# Fitting a nanobody to the RNA polymerase omega subunit

A lone phenylalanine, the only one in the chain, sits on a helix of the omega subunit of DNA-directed RNA polymerase from Halobacteroidaceae. The surface around it mixes small hydrophobic side chains with lysines and arginines, and a short strand lies nearby. This was the target for a nanobody, modified one trial at a time.

Target sequence: MLSYPGMNELVEKCGSAFSAVIVSAKRARKMNEGAESLLDEYRGTKDVSKALEEIIADKLRPVEKR

Starting nanobody: DVQLVESGGGLVQAGGSLRVSCAASGRTFSNNAMGWFRQAPGKEREFVAAITLSDGSTYYADSVKGRFTISRDSAKNTVYLQMNSLKPEDTAVYYCAALKITDLDDYGVVLFTNYWGQGTQVTVSS

Folding the sequences together gives this model.
């Protein structure tokens, strides 16, 4: 799945691997539809990888609604 | 108002197989994913498997890859977890989960909600 952002870091930001995977997939679809990048540079080339980098950088912020 | 009801748990010998099911009712069509977590006594709840409802992509924890398969029946709003080659360490309460993304704004905030079932016990004897 991920080569650069580790799963442990993603779980810390998202609360679970489940949330990280699903949020990144939704963001990737938005990027494919033309949404602006939240970072200037990316290590990954796929939209899902880019979304995960945005989470790690705190530019994409998943918030659980209770 | 989403209700998740697990079924199919039970006692099975090591090496055996079991299929657990999760039926979703209420406003299930707006969920973005469904999945499974498990919690063994004295341990934290851990991710097991997930399936996206838009395209059916699947995701697994390393500890279950190759042994467990998640699938869905969209006509019945049901997901299944087929567990093969079961080990005593797979013993846990298995929880169904659903995740709904409620907003993704232009400033990078993603609001989401988790829904949980009550759990079904799976016990693997040696």
């Amino acid at each position: 799945m991920l080569s650069y952002p580790g799963m442990n870091e993603l779980v810390e930001k998202c609360g679970s691997a489940f949330s990280a995977v699903i949020v990144s997939a939704k963001r990737a679809r938005k990027m494919n539809e033309g949404a602006e990048s939240l970072l200037d540079e990316y290590r990954g080339t796929k939209d899902v990888s880019k979304a995960l980098e945005e989470i790690i950088a705190d530019k994409l912020r998943p918030v659980e609604k209770r | 108002d989403v209700q998740l009801v697990e079924s199919g748990g039970g006692l099975v010998q090591a090496g055996g197989s079991l299929r657990v099911s999760c039926a979703a009712s209420g406003r299930t069509f707006s969920n973005n994913a469904m999945g499974w977590f498990r919690q063994a006594p004295g341990k934290e709840r851990e991710f097991v498997a997930a399936i996206t409802l838009s395209d059916g992509s699947t995701y697994y924890a390393d500890s279950v890859k190759g042994r467990f398969t998640i699938s869905r029946d969209s006509a019945k709003n049901t997901v299944y977890l087929q567990m093969n080659s079961l080990k005593p360490e797979d013993t846990a309460v298995y929880y169904c989960a659903a995740l709904k993304i409620t907003d993704l704004d232009d400033y990078g905030v993603v609001l989401f909600t988790n829904y949980w079932g009550q759990g079904t016990q799976v016990t693997v004897s040696s």

All structures and binding effects here were computed, and none has been checked by experiment. Residues are numbered sequentially along each chain, without an antibody numbering scheme. Each trial was compared with the best design so far, called the reference. The first reference was the starting nanobody, which could not be placed reliably on the target.

## 1. Val110Ile and Leu111Glu

These neighbors lie in CDR3, the nanobody's third binding loop, and neither had dependable contacts to begin with. Predicted binding was stronger, and the pair entered the reference.

Ile110 settled against target Val23, Lys26, Leu60 and Pro62, while its backbone hydrogen-bonded to that of Arg61 and Val63, as one strand pairs with another. Glu111 lay against target Lys65. A larger hydrophobic group and an acid near a lysine both make chemical sense, but their contributions were not separated.

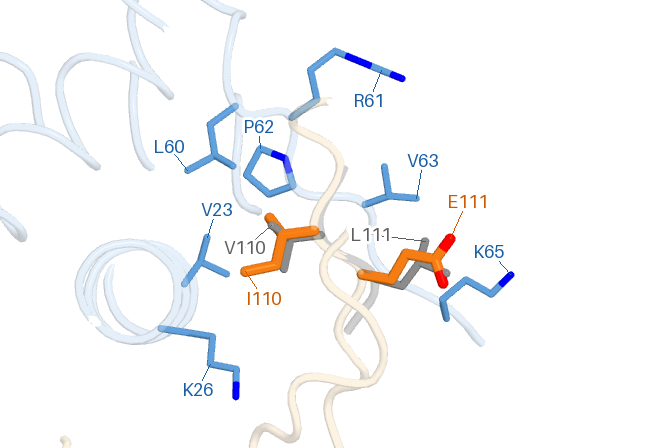
Val110Ile and Leu111Glu near target Val23, Lys26 and Leu60 through Val63, with old side chains gray, new ones orange and target residues blue. Here and below, any dashes link polar atoms that lie close in one sampled model; some don't hold up in repeat predictions, and the text doesn't count them.

## 2. Thr102Ala and Phe112Val

In CDR3, Thr102 only grazed target Lys65. Phe112 rested on target Ser19, Val23, Pro62, Val63 and Glu64, with backbone hydrogen bonds to Val63 and Lys65. The pair was predicted to be harmful and was dropped.

No reliable pose remained. Valine may be too small to span helix and strand as the ring did, although the alanine could share the blame.

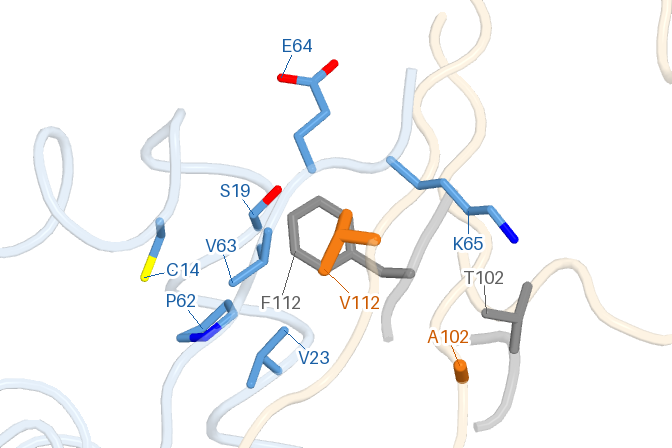
Thr102Ala and Phe112Val with target Cys14, Ser19, Val23 and Pro62 through Lys65.

## 3. Tyr107Ser

Tyr107 of CDR3 made glancing contact with target Lys59. Its replacement was predicted to be harmless but no improvement, so the reference stood.

Ser107 brushed target Arg61, and nanobody Tyr59 lost contact with target Met1. The large ring had apparently contributed little.

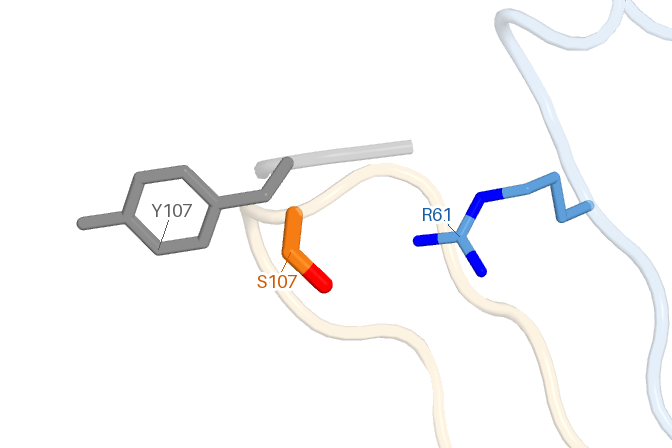
Tyr107Ser beside target Arg61.

## 4. Asn32Ser and Leu104Ile

Asn32 in CDR1 skimmed target Ile22, while Leu104 in CDR3 leaned on target Lys26 and Lys30. The variant was about level by the score and was not kept.

Ser32 had no steady partner, and Ile104 shifted to target Leu60. Nanobody Asp103 gained a salt bridge to target Lys26, but contacts with target Met1, Ser16 and Ser19 disappeared. Gains and losses may have canceled.

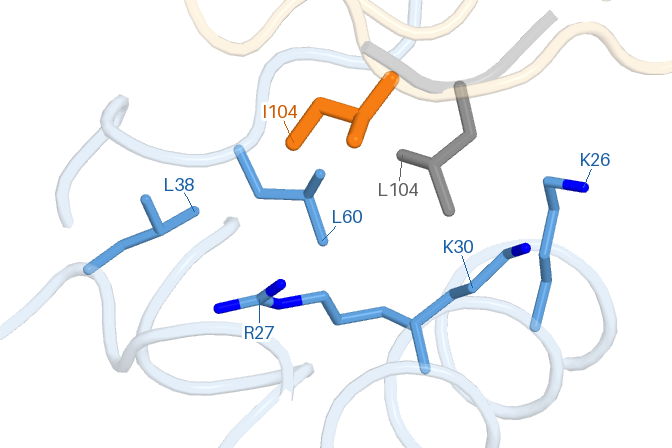
Leu104Ile among target Lys26, Arg27, Lys30, Leu38 and Leu60.

## 5. Thr52Ile

Thr52 in CDR2 lightly touched target Ile22. Predicted binding was weaker with isoleucine, and threonine stayed.

The model lost confidence in the pose. Putting one isoleucine beside another might look attractive, but perhaps there was no room, or the hydroxyl mattered. The contacts do not settle it.

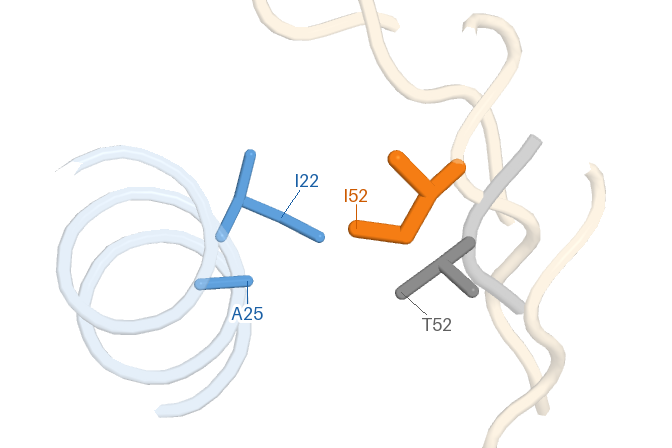
Thr52Ile near target Ile22 and Ala25.

## 6. Thr102Gly

This replacement removed the CDR3 side chain that grazed target Lys65. It was expected to help, and it joined the reference.

The backbones of Gly102 and neighboring Ile101 now hydrogen-bonded to target Lys26. Nanobody Ile101 and Tyr59 also reached target Ile22, though contacts with target Ala17, Ser19 and Val23 were lost elsewhere. Glycine allows backbone angles that other residues resist, which probably let the loop turn its carbonyls toward the lysine.

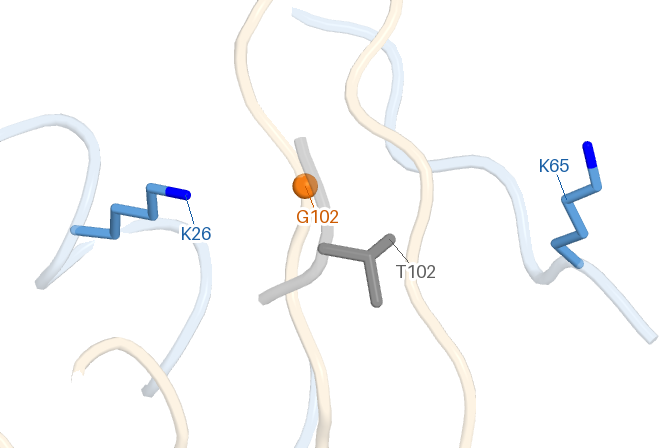
Thr102Gly with target Lys26 and Lys65.

## 7. Asn114Phe

Near the end of CDR3, Asn114 formed a hydrogen bond with target Glu64. Predicted binding was essentially unchanged, and the replacement was set aside.

Phe114 met target Phe18, the lone phenylalanine, along with Ser19. Nanobody Leu99 regained target Ser19, while Ala97 lost target Phe18. Trading a polar bond for aromatic packing seems to have been an even exchange.

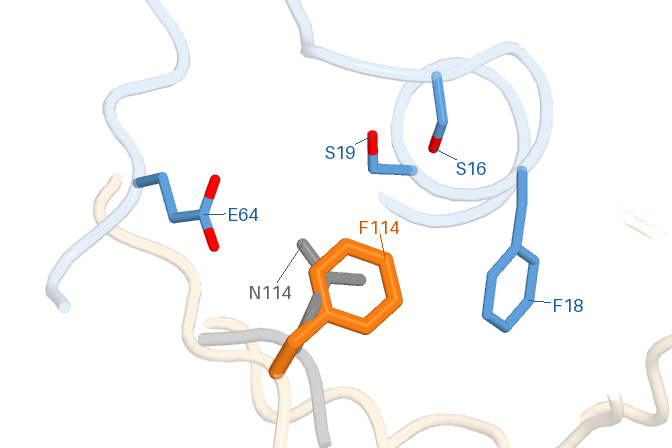
Asn114Phe among target Ser16, Phe18, Ser19 and Glu64.

## 8. Glu111Leu and Phe112Tyr

Glu111 now only skirted target Val63 and Lys65. Phe112 lay on target Ser19 and Pro62 through Glu64, with its backbone paired to the strand. The variant was far inferior by the score and was discarded.

It had no dependable pose. Tyrosine's hydroxyl could be costly to bury in a snug space, but restoring the original leucine at 111 may also have hurt.

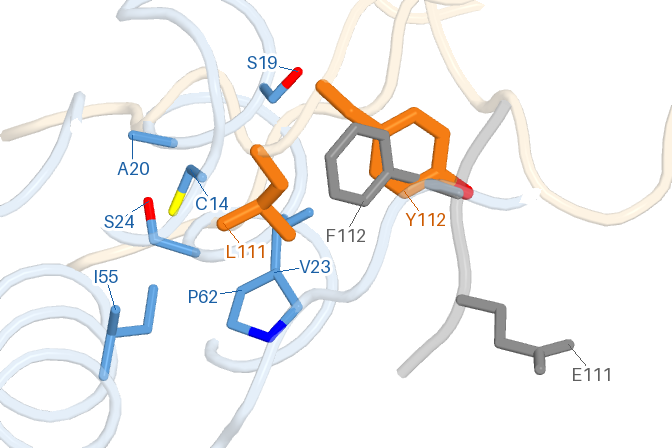
Glu111Leu and Phe112Tyr laid onto the earlier design's pose, with target Cys14, Ser19, Ala20, Val23, Ser24, Ile55 and Pro62.

## 9. Ile101Val

Ile101 of CDR3 contacted target Ile22, Val23 and Lys26, and its backbone bonded to that lysine. Trimming it by one carbon was predicted to be helpful, so valine was carried forward.

Val101 kept target Val23, Lys26 and the hydrogen bond, but both it and nanobody Tyr59 let go of target Ile22. The smaller side chain may have sat more comfortably against the helix; the contacts alone do not explain the gain.

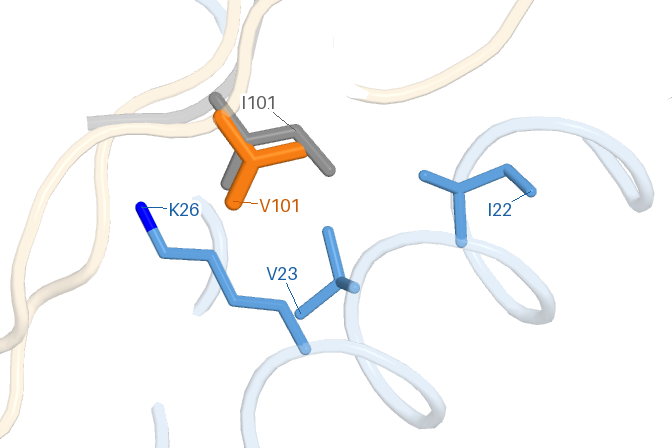
Ile101Val against target Ile22, Val23 and Lys26.

## 10. Val101Asn and Gly102Tyr

Both CDR3 residues offered backbone hydrogen bonds to target Lys26, and Val101 also touched target Val23. Predicted binding was much weaker, leaving the reference unchanged.

The complex could no longer be modeled reliably. Asparagine put a polar group at a hydrophobic contact, and tyrosine added bulk where glycine had been favored. Either could have disrupted the loop.

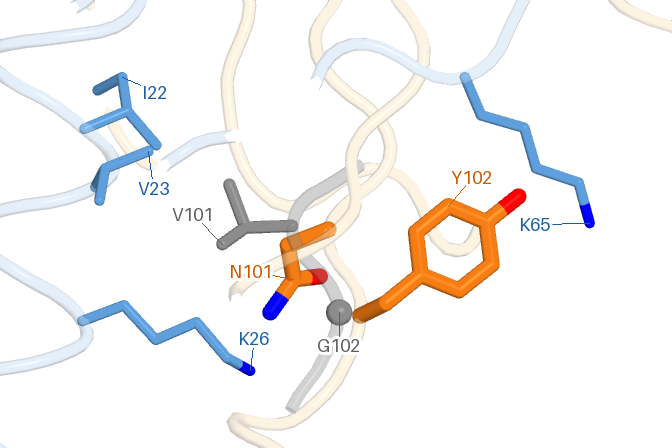
Val101Asn and Gly102Tyr with target Ile22, Val23, Lys26 and Lys65.

## 11. Gly108Lys and Asn114Phe

In CDR3, Gly108 was paired backbone to backbone with target Arg61, and Asn114 still bonded to target Glu64. The combination was superior by the score and became the reference.

Lys108 preserved the backbone bond and reached target Leu38, presumably with its hydrocarbon stem. Phe114 met target Phe18. Nanobody Val109 gained target Arg61, while Ile110 lost target Pro62. The earlier neutral result for Asn114Phe hints that the lysine mattered, but that came from a different reference, and Gly108Lys was never tested alone.

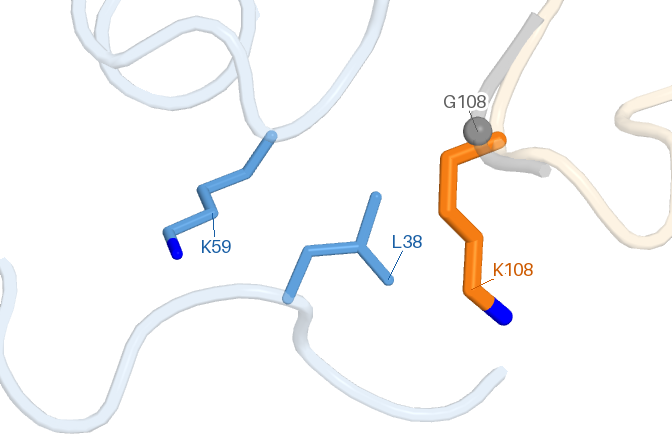
Gly108Lys near target Leu38 and Lys59.

## 12. Asn32Trp

Asn32 in CDR1 hovered at the edge of target Ile22, Lys26 and Arg29. Tryptophan was expected to hurt and was not adopted.

The large ring found no lasting contact, although nanobody Tyr59 recovered target Ile22. Bulk at this rim apparently bought nothing, but the source of the penalty is unclear.

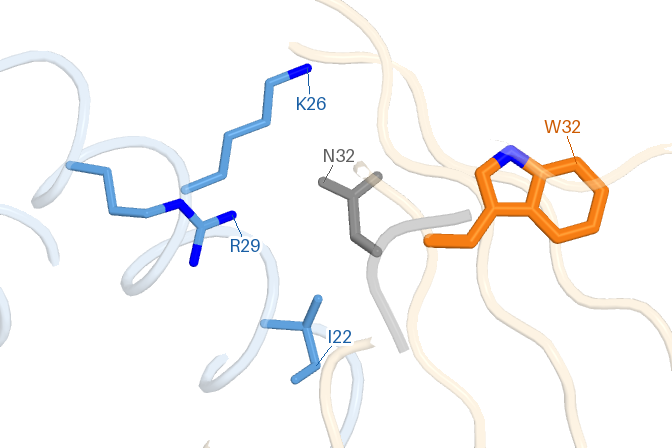
Asn32Trp beside target Ile22, Lys26 and Arg29.

## 13. Ile110Glu

Ile110 of CDR3 nestled against target Val23 and Leu60, its backbone bonded to Arg61 and Val63. Glutamate was predicted to be very harmful, and isoleucine remained.

No trustworthy pose emerged. Despite the basic target residues nearby, this spot is hydrophobic, and burying a carboxylate there probably cost more than any attraction could repay.

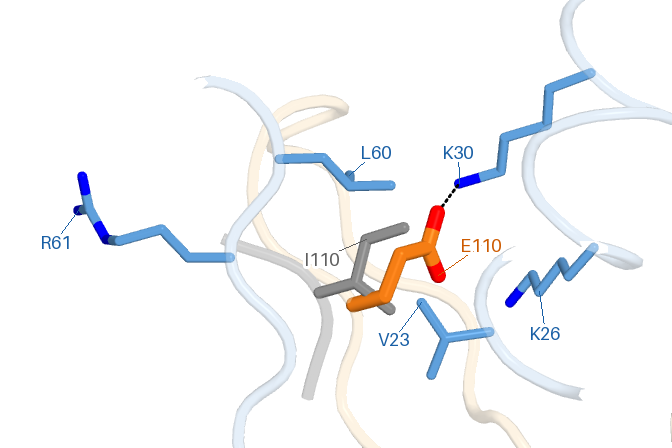
Ile110Glu among target Val23, Lys26, Lys30, Leu60 and Arg61.

## 14. Gly102Asp and Phe112Met

Gly102 held its backbone bond to target Lys26. Phe112 stretched from target Cys14, Ser19 and Val23 across to the strand. Predicted binding became much weaker, and both replacements were rejected.

Asp102 made no steady contact, even with the lysine. Met112 kept target Val23 and the strand pairing but missed Cys14 and Ser19. New contacts from nanobody Glu111 and Phe114 to target Lys65 and Glu64 did not compensate. The lost hydrogen bond, a less well filled pocket, or both could be responsible.

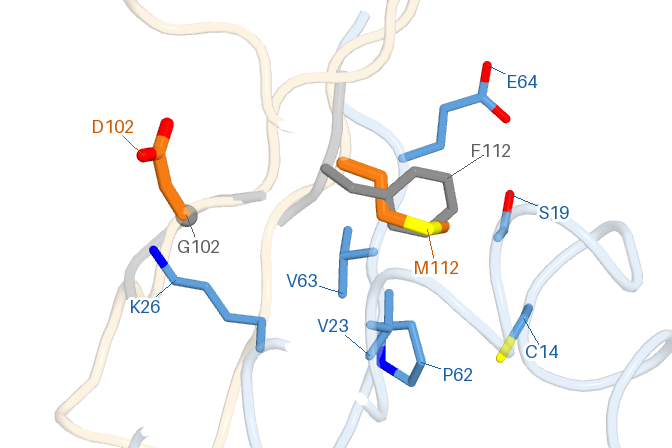
Gly102Asp and Phe112Met with target Cys14, Ser19, Val23, Lys26 and Pro62 through Glu64.

## 15. Ala33Tyr and Phe112Lys

Ala33 in CDR1 sat against target Phe18 and Ile22, while Phe112 bridged helix and strand. This variant proved far inferior by the score and went no further.

Its placement was unreliable. Lysine would bring a charge into the space the ring had filled, and tyrosine might crowd the helix, so neither can be singled out.

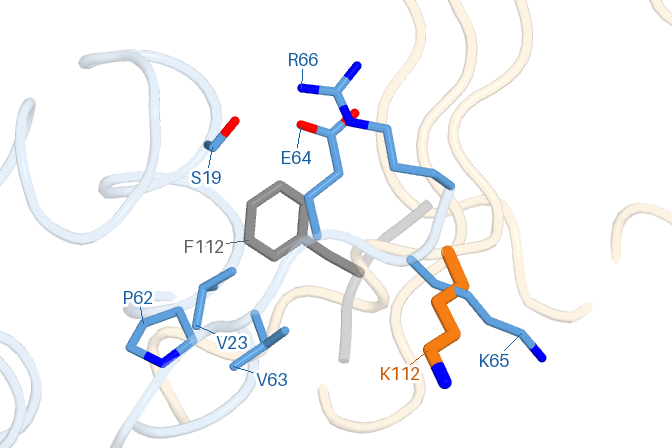
Phe112Lys laid onto the earlier design's pose, with target Ser19, Val23 and Pro62 through Arg66.

## 16. Asp103Gly and Leu104Phe

In CDR3, Asp103 formed a salt bridge with target Lys26, and Leu104 loosely contacted target Arg27, Leu38 and Leu60. The pair was expected to hurt badly, so the reference held.

Phe104 made firmer contact with target Arg27 and Leu60, but Gly103 merely brushed Lys26. Losing the salt bridge is a plausible cause, though the ring could have carried its own cost.

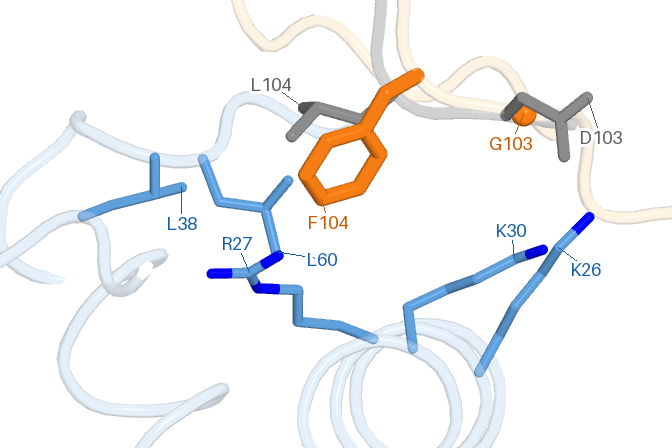
Asp103Gly and Leu104Phe with target Lys26, Arg27, Lys30, Leu38 and Leu60.

## 17. Ala33Tyr and Ile110Met

Ala33 touched target Phe18 and Ile22, and Ile110 touched target Val23 and Leu60. Together the replacements made predicted binding much weaker, and neither was retained.

Tyr33 kept target Ile22 but lost Phe18. Met110 preserved its predecessor's contacts and added target Lys26, while nanobody Phe112 lost target Cys14. An oversized tyrosine may have shifted the fit, or flexible methionine may have been a poor substitute for branched isoleucine.

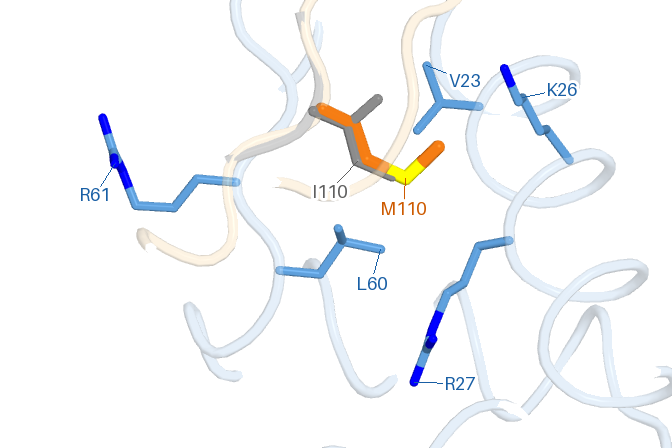
Ile110Met among target Val23, Lys26, Arg27, Leu60 and Arg61.

## What this target wants

The best design came from trial 11 and carried Ile101Val, Thr102Gly, Gly108Lys, Val110Ile, Leu111Glu and Asn114Phe, all in CDR3. Its predicted binding was far stronger than the start's, with moderate confidence in the modeled interface.

Best nanobody: DVQLVESGGGLVQAGGSLRVSCAASGRTFSNNAMGWFRQAPGKEREFVAAITLSDGSTYYADSVKGRFTISRDSAKNTVYLQMNSLKPEDTAVYYCAALKVGDLDDYKVIEFTFYWGQGTQVTVSS

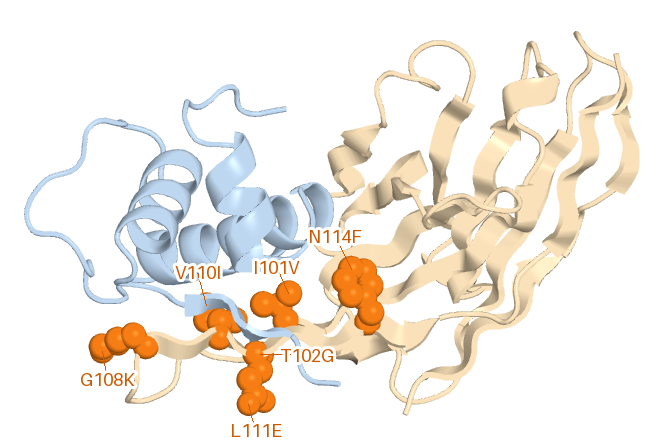
The final complex, with the target pale blue, the nanobody pale orange and side chains that differ from the start as orange spheres.

The predictions favor a CDR3 that pairs with the target's strand, using the backbone of nanobody residues 108, 110 and 112 to bond with target Arg61, Val63 and Lys65. Hydrophobic side chains complete that grip: isoleucine at 110 against target Val23 and Leu60, and phenylalanine at 112 between helix and strand. Every variant that replaced Phe112 fared worse, though each carried a second change. Lys108 and Glu111 were favored only as members of pairs.

Around target Lys26, the models prefer a compact valine at nanobody position 101, glycine at 102 and an aspartate at 103 for the salt bridge. Target Phe18 was enclosed by nonpolar nanobody residues: Ala33, Phe37, Phe47, Ala50, Leu99 and Phe114.

The predictions argue against a charge at nanobody position 110 and against enlarging Asn32 or Thr52 into a bulkier hydrophobic residue. With less certainty, they also discourage tyrosine at 33, a side chain at 102, and giving up either the acid at 103 or the plain aromatic ring at 112.